Q: The target is a bacterial globin: MVDLTEEQVYARVGEEGFARLVRAFYAQVPGDDILGPMYPPADLDGAEIRLRDFLVGRFGGPPRYVEQRGHPRLRMRHMPFAIDQRARDRWMVLMENALDEARLPHDVTALMREFLDGVATFMINRT

The starting antibody Fv, with heavy (HC) and light (LC) chains each numbered sequentially, is: VH: QVQLVQSGAEVKKPGASVKVSCKAFGYNLLYLDIHWVRQAPGQGLEWVGWIDSIFRATNYAQKFQGRVTMTRDTSISTAYMELSRLRSDDTAVYYCARFNDDLGGFDIWGQGTMVTVSS VL: DIQMTQSPSSVSASVGDRVTIACRASESIGNFLNWYQQRPGKAPQLLIYAASNLQSGVPSRFSGSGSGTDFTLTINSLQPEDFATYYCQQDDPDPFTFGGGTKLEIK

A model of the two together, with the target as the first chain:
Amino acid sequence: MVDLTEEQVYARVGEEGFARLVRAFYAQVPGDDILGPMYPPADLDGAEIRLRDFLVGRFGGPPRYVEQRGHPRLRMRHMPFAIDQRARDRWMVLMENALDEARLPHDVTALMREFLDGVATFMINRT
Amino acid sequence: QVQLVQSGAEVKKPGASVKVSCKAFGYNLLYLDIHWVRQAPGQGLEWVGWIDSIFRATNYAQKFQGRVTMTRDTSISTAYMELSRLRSDDTAVYYCARFNDDLGGFDIWGQGTMVTVSS
Amino acid sequence: DIQMTQSPSSVSASVGDRVTIACRASESIGNFLNWYQQRPGKAPQLLIYAASNLQSGVPSRFSGSGSGTDFTLTINSLQPEDFATYYCQQDDPDPFTFGGGTKLEIK
């Protein structure tokens, strides 16, 4: 745990590890009473690809997100969505379920959980 | 709220490198989108590039590619811009600025760091 | 790269005047256009973001308009503190680019 850095995660879990995680997360979204309404059904596949590419680049993999979309504009791109504490907490519930389902190494899971929890809070734009 | 404080003026000879620091107060640097902009004496503003800690990525203007490196140390809330193989036309004030990821625009600027390159 | 062209490059005006500064993008940039004020020896300060939105703390005599390729900054009833250089800047796509600036001088 102490030896793993974020830059080393991609080498440990590869494209498939990130794909499993993100697919497990988005599989829950259509049925969720809080998050489901926030995602246009036609864009769910696109949302999955964007989150996967973001995490891949963030954790030491190829920087596909930035190469394709330029400046991230993470909060600006989410401005139309009302992200409050309830939405943030539910996002982490679904993400925790996805982390469990992805069966990644324990040290990777702990490191990713910490990052994802911080980003989820950072994204709150409504009180 | 957020304040950016830059390192002091530098005088360098051609061929040297300079590393300018930009310390953030009042917010976690992990969530700041930091850009560097320079201004030669009597001239306009020129974008150098950005560093984003959430995406762990950088992007540099083409003319600086291969000579500029942007880094950060989140433990001391400090971003850095290093420019190598300095030339006299790199003489400028170098600013760090926060891009507002909610609304747009550079809404917080450092005070600027004068870098003078002369023999 | 998107080229940003400002006009005029300088303008002389008196306190109380109305001044208009134009900015043209070489390609459509939607409303991703910002305006800055820079006083001599100081860092730039954001005035307008997303073409027409006034930054917090900026006096209401400043306004921005336009979309696509043609943008305008308007200053109504100039005050002594408004004599400065003004820059437009686009922020989508990379690389971010600035206009050449417009120096507003007291007549």
């Amino acid at each position: 745990m102490v030896d793993l850095t974020e830059e080393q995660v991609y080498a440990r879990v590869g494209e498939e590890g990130f794909a499993r995680l993100v697919r497990a997360f988005y599989a829950q979204v259509p049925g969720d009473d809080i998050l489901g309404p926030m995602y246009p059904p036609a864009d769910l596949d696109g949302a999955e690809i964007r989150l996967r590419d973001f995490l891949v680049g963030r954790f030491g993999g190829p920087p596909r997100y930035v190469e394709q979309r330029g400046h991230p504009r993470l909060r600006m791109r989410h401005m139309p969505f009302a992200i409050d504490q309830r939405a943030r907490d539910r996002w982490m519930v679904l993400m925790e379920n996805a982390l469990d389902e992805a069966r990644l190494p324990h040290d990777v899971t702990a490191l990713m959980r910490e990052f994802l929890d911080g980003v989820a809070t950072f994204m709150i734009n409504r009180t | 709220q957020v304040q950016l404080v830059q390192s002091g003026a530098e005088v360098k000879k051609p061929g040297a490198s300079v590393k300018v620091s930009c310390k953030a107060f009042g917010y976690n640097l992990l969530y700041l989108d930091i850009h560097w902009v320079r201004q030669a004496p009597g001239q306009g503003l020129e974008w150098v590039g950005w560093i984003d800690s959430i995406f762990r990525a950088t992007n540099y203007a083409q003319k600086f590619q291969g000579r500029v490196t942007m880094t950060r140390d989140t433990s001391i809330s400090t971003a850095y811009m290093e420019l190598s193989r300095l030339r006299s036309d790199d003489t400028a004030v170098y600013y760090c600025a926060r891009f507002n990821d909610d609304l747009g625009g550079f809404d917080i600027w450092g005070q600027g760091t004068m870098v003078t390159v002369s023999s | 790269d998107i080229q940003m062209t400002q006009s005029p490059s300088s303008v002389s005006a008196s306190v109380g005047d109305r001044v208009t500064i134009a900015c043209r993008a070489s390609e459509s940039i939607g409303n991703f256009l910002n305006w800055y004020q820079q006083r001599p020896g100081k860092a730039p300060q954001l005035l307008i973001y997303a073409a027409s939105n006034l930054q917090s703390g900026v006096p209401s005599r400043f306004s921005g308009s336009g979309s696509g390729t043609d943008f305008t900054l308007t200053i109504n009833s100039l005050q002594p503190e408004d004599f400065a250089t003004y820059y437009c800047q686009q922020d989508d796509p990379d690389p971010f680019t600035f206009g050449g600036g417009t120096k507003l001088e007291i007549k």

A: Every structure and outcome discussed here is a computational prediction, not a measurement.

Q: Would you expect HC Phe55Met to destabilise the complex?

A: No, the complex is predicted to be stabilised. In CDR-H2, the phenylalanine rests against target Phe54, Tyr65, Pro72 and Leu74. Methionine keeps the first three and trades Leu74 for Val66. A flexible, nonpolar side chain may fit this hydrophobic patch better than a rigid ring. The edit joins the parent sequence, on which each new step builds.

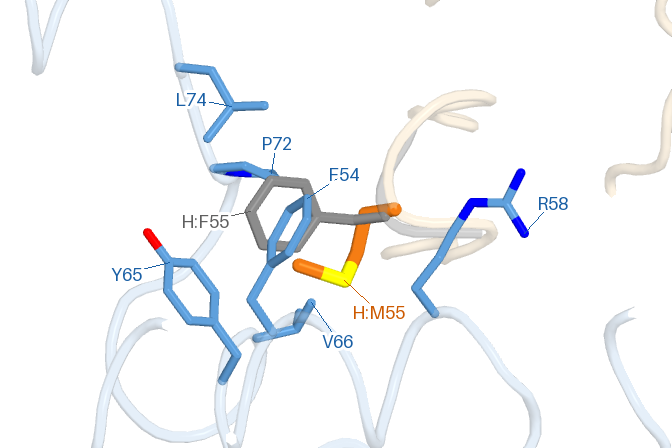
HC Phe55Met, with the old side chain in gray, the new one in orange and target Phe54, Arg58, Tyr65, Val66, Pro72 and Leu74 in blue. Each close-up shows one of several predicted models, with close polar atoms joined by dashes; the discussion ignores those that don't recur across predictions.

Q: Where does HC Gly104Trp belong: stronger binder, weaker binder, or no change?

A: Weaker binder, by prediction. This CDR-H3 glycine only grazes target Met76. Tryptophan lies against target Arg73 and Met76, and LC Asp94 gains a salt bridge to Arg73. Those added contacts don't explain the loss, though the loop may need glycine's small size or backbone freedom. Glycine stays.

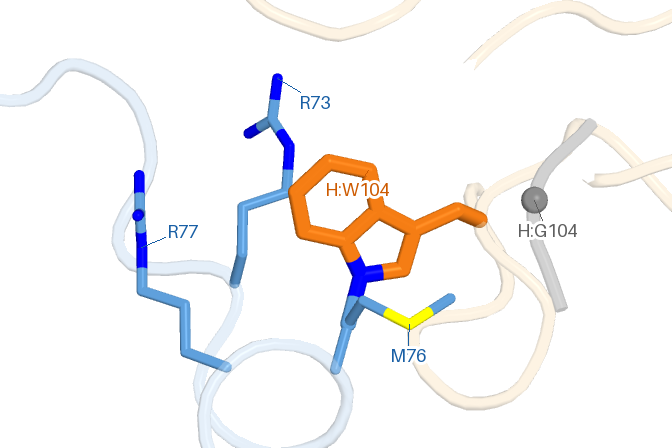
HC Gly104Trp beside target Arg73, Met76 and Arg77.

Q: Does HC Ile54Phe raise, lower, or preserve binding?

A: It lowers predicted binding sharply. The CDR-H2 isoleucine nestles against target Leu74, Phe115 and Phe122, while its backbone hydrogen-bonds to target Arg58. With phenylalanine, the binder cannot be placed reliably, so there are no new contacts to compare. The ring may be too bulky here, and the edit is dropped.

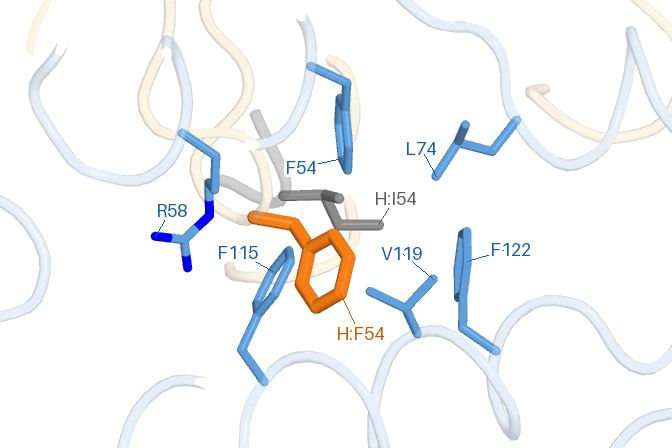
HC Ile54Phe with target Phe54, Arg58, Leu74, Phe115, Val119 and Phe122.

Q: Is HC Tyr31Arg bad news for binding?

A: No, the prediction is neutral. Both side chains lean on target Phe122 from CDR-H1, so arginine's long hydrocarbon stem may stand in for the ring. HC Met55 also picks up target Arg58, without evident benefit. The parent sequence keeps tyrosine.

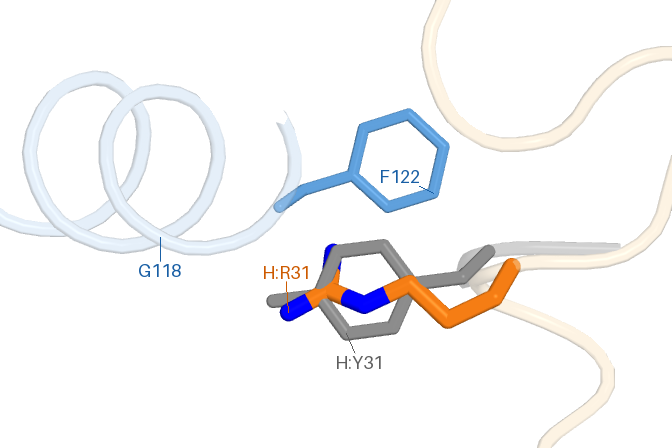
HC Tyr31Arg near target Gly118 and Phe122.

Q: Is HC Leu30Met harmful or helpful to the complex?

A: Helpful, as modelled. Leucine at this CDR-H1 position makes no consistent contact with the target, whereas methionine reaches target Phe115. Its longer, unbranched chain plausibly extends the hydrophobic contact that HC Ile54 makes with the same ring. The edit is carried forward.

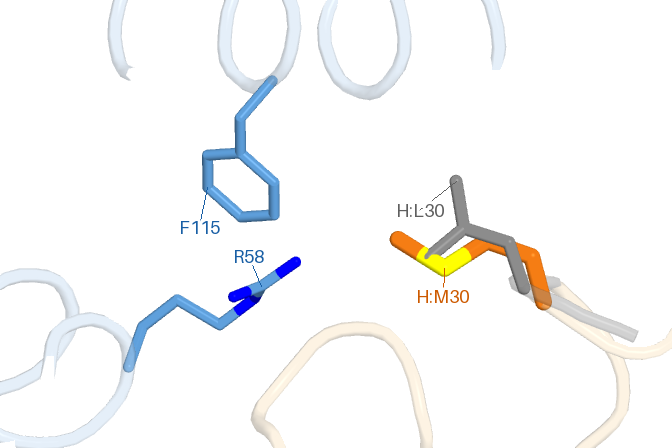
HC Leu30Met with target Arg58 and Phe115.

Q: Would you expect HC Asp52Tyr to destabilise the complex?

A: No, the computed complex is more stable. The CDR-H2 aspartate touches target His71, and tyrosine covers both His71 and Pro72 in that loop. An aromatic face probably suits these two rings better than a small charged group. Elsewhere, HC Ile54 gains target Val119 and LC Asp92 gains target Arg73. In exchange, HC Met55 loses target Val66, HC Phe99 loses target Arg73, and HC Asp101 loses a hydrogen bond to the backbone of target Met76. Tyrosine enters the parent sequence.

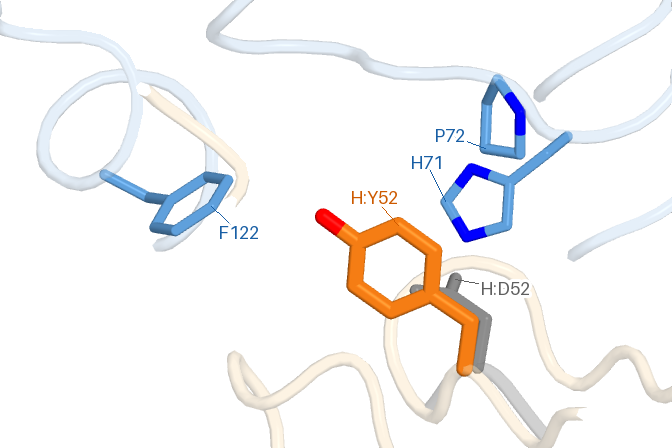
HC Asp52Tyr beside target His71, Pro72 and Phe122.

Q: How would you sort HC Ile54Leu: stronger binder, weaker binder, or no change?

A: No change is predicted. Leucine retains the backbone hydrogen bond to target Arg58 and the contacts with target Leu74, Phe115 and Phe122, though not Val119. HC Arg56 adds a contact with target Glu6. An aliphatic side chain of the same size seems acceptable, but isoleucine stays.

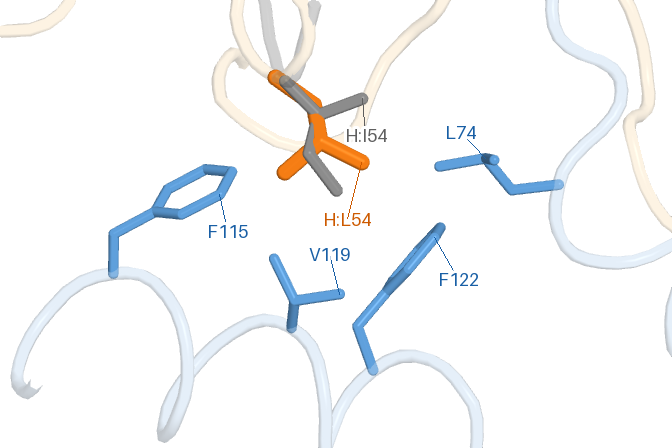
HC Ile54Leu among target Leu74, Phe115, Val119 and Phe122.

Q: Does the reversal HC Met30Leu raise, lower, or preserve binding?

A: It preserves modelled binding. Leucine gives up target Phe115 and only brushes target Arg58. HC Tyr31 and HC Arg56 gain hydrogen bonds to the target backbone at Gly118 and Arg58 respectively, while HC Arg72 comes near the like charge of Arg58. Methionine's earlier advantage may therefore depend on the surrounding sequence, which now includes HC Tyr52. The parent sequence retains methionine.

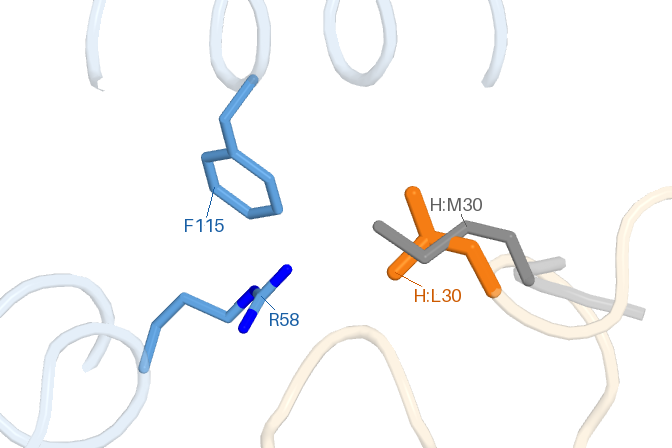
HC Met30Leu with target Arg58 and Phe115.

Q: Frankly, is LC Asp91Ser bad news for binding?

A: No, good news: predicted binding rises. Either residue in CDR-L3 hydrogen-bonds to target Arg73 through its own backbone, so the local contact doesn't explain the gain. Further away, HC Met30 meets target Gly118, HC Tyr31 hydrogen-bonds to that glycine's backbone, and HC Ile54 exchanges target Leu74 and Val119 for target Phe54. Serine is carried forward.

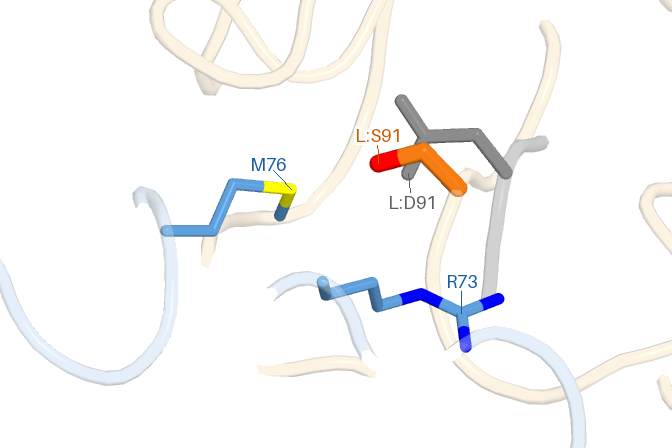
LC Asp91Ser near target Arg73 and Met76.

Q: Is HC Ile54Trp harmful or helpful to the complex?

A: Very harmful, according to the prediction. Tryptophan keeps the backbone bond to target Arg58 and still meets target Phe115 and Phe122, but trades target Phe54 for Gly118 and Val119. Its neighbour HC Met55 leaves target Tyr65 and Pro72 for Phe115. HC Met30 also loses target Gly118, while LC Asp94 gains target His71. As with phenylalanine, an aromatic ring seems too large, here apparently displacing the neighbouring side chain. Isoleucine remains.

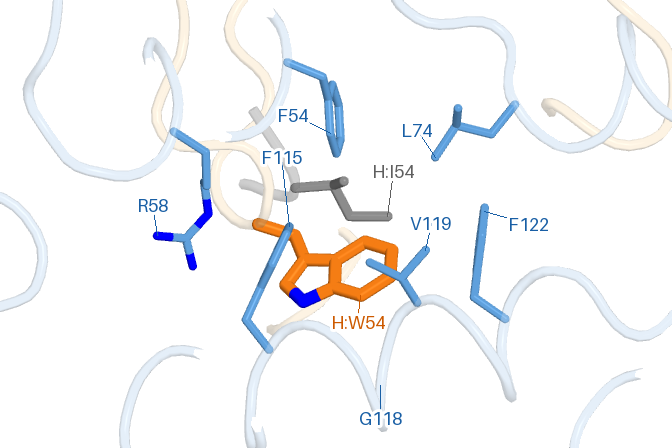
HC Ile54Trp with target residues including Phe54, Phe115, Gly118, Val119 and Phe122.

Q: Would you expect HC Ser53Asp to destabilise the complex?

A: No, computed stability stays about the same. Serine and aspartate alike scarcely reach target Arg58 from this CDR-H2 position, and the new charge forms no salt bridge. HC Ile54 swaps target Phe54 for Val119. This step leaves the parent sequence unchanged.

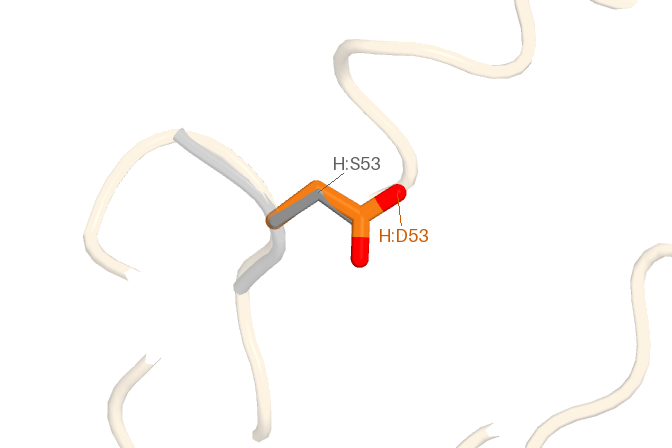
HC Ser53Asp, with no target residue close enough to be drawn.

Q: Which bin fits HC Arg56Tyr: stronger binder, weaker binder, or no change?

A: A weaker binder is predicted. The CDR-H2 arginine forms salt bridges with target Glu6 and Glu7, despite lying against the positive target Arg58. Tyrosine still touches Arg58 and hydrogen-bonds to Glu6, but both bridges vanish, which is the likely cost. HC Tyr31 also trades its hydrogen bond for packing against target Gly118 and Val119, HC Met30 loses Gly118, and HC Asn59 loses target Val66. Arginine stays.

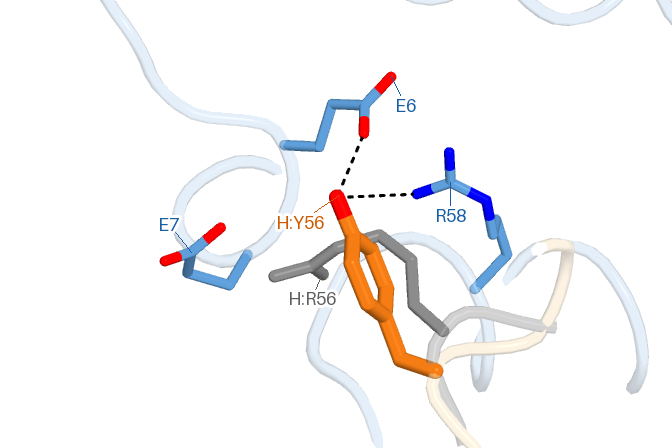
HC Arg56Tyr beside target Glu6, Glu7 and Arg58.

Q: With LC Ser91 now in place, does HC Ile54Leu raise, lower, or preserve binding?

A: It again preserves predicted binding. Leucine holds target Phe54 and Phe115 and the backbone bond to target Arg58, but lets go of Phe122. HC Met30 loses target Gly118, and HC Arg56 packs less closely with target Glu6. These shifts appear tolerable, but bring no gain, so isoleucine is kept.

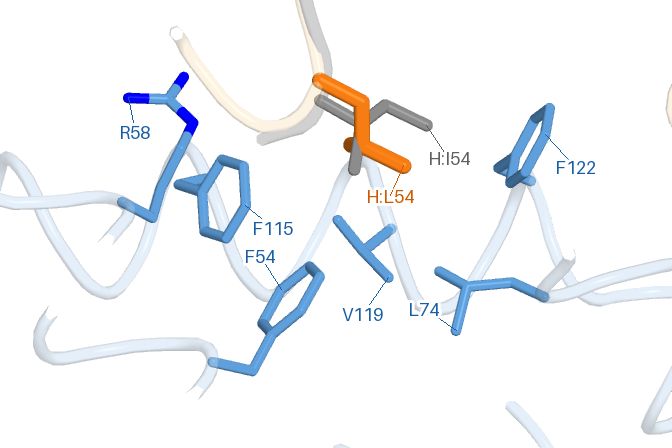
HC Ile54Leu among target Phe54, Arg58, Leu74, Phe115, Val119 and Phe122.

Q: Is HC Gly104Thr bad news for binding?

A: Yes, binding is expected to suffer. Threonine, like glycine, only skims target Met76. HC Tyr31 trades its hydrogen bond to target Gly118 for packing, HC Met30 loses Gly118, and HC Asn59 loses target Val66, while HC Ile54 gains target Leu74 and HC Asp101 gains packing against Met76. These scattered changes give no clear cause. Since threonine and tryptophan both do worse, CDR-H3 may depend on glycine for its shape. The edit is dropped.

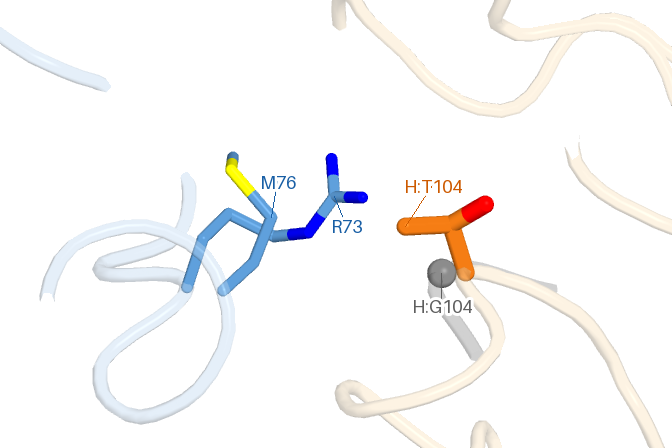
HC Gly104Thr near target Arg73 and Met76.

Q: Which design comes out best overall?

A: The one carrying HC Leu30Met/Asp52Tyr/Phe55Met and LC Asp91Ser. It is predicted to bind far better than the start, with a confidently modelled interface.

Its sequence is: VH: QVQLVQSGAEVKKPGASVKVSCKAFGYNLMYLDIHWVRQAPGQGLEWVGWIYSIMRATNYAQKFQGRVTMTRDTSISTAYMELSRLRSDDTAVYYCARFNDDLGGFDIWGQGTMVTVSS VL: DIQMTQSPSSVSASVGDRVTIACRASESIGNFLNWYQQRPGKAPQLLIYAASNLQSGVPSRFSGSGSGTDFTLTINSLQPEDFATYYCQQSDPDPFTFGGGTKLEIK

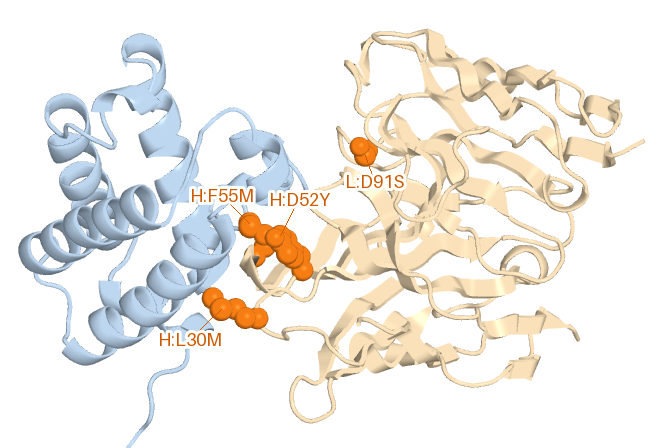
The whole final complex, with the target in pale blue, the binder in pale orange and the side chains that differ from the start as orange spheres.

Q: What does this target want from a binder?

A: The predictions favor aliphatic side chains against its aromatic helical surface of Phe54, Tyr65, Phe115 and Phe122. That means isoleucine or leucine at HC 54 and methionine at HC 55, with a less certain benefit from methionine at HC 30. Against target His71 and Pro72, they favor tyrosine over aspartate at HC 52, and HC Trp50, HC Phe99 and LC Phe96 also surround that histidine.

Complementary charges complete the modelled interface. HC Arg56 pairs with target Glu6 and Glu7. HC Asp102 pairs with target Arg75, LC Asp92 and Asp94 pair with target Arg73, and HC Asp101 hydrogen-bonds to the target backbone from Leu74 to Met76, although no step tests these aspartates. At LC 91, where the contact is through the backbone, serine is preferred to aspartate.

Arginine at HC 31 and aspartate at HC 53 make little computed difference. The predictions argue against aromatic rings at HC 54, giving up the positive charge at HC 56, and replacing glycine at HC 104, even when the replacement adds contacts.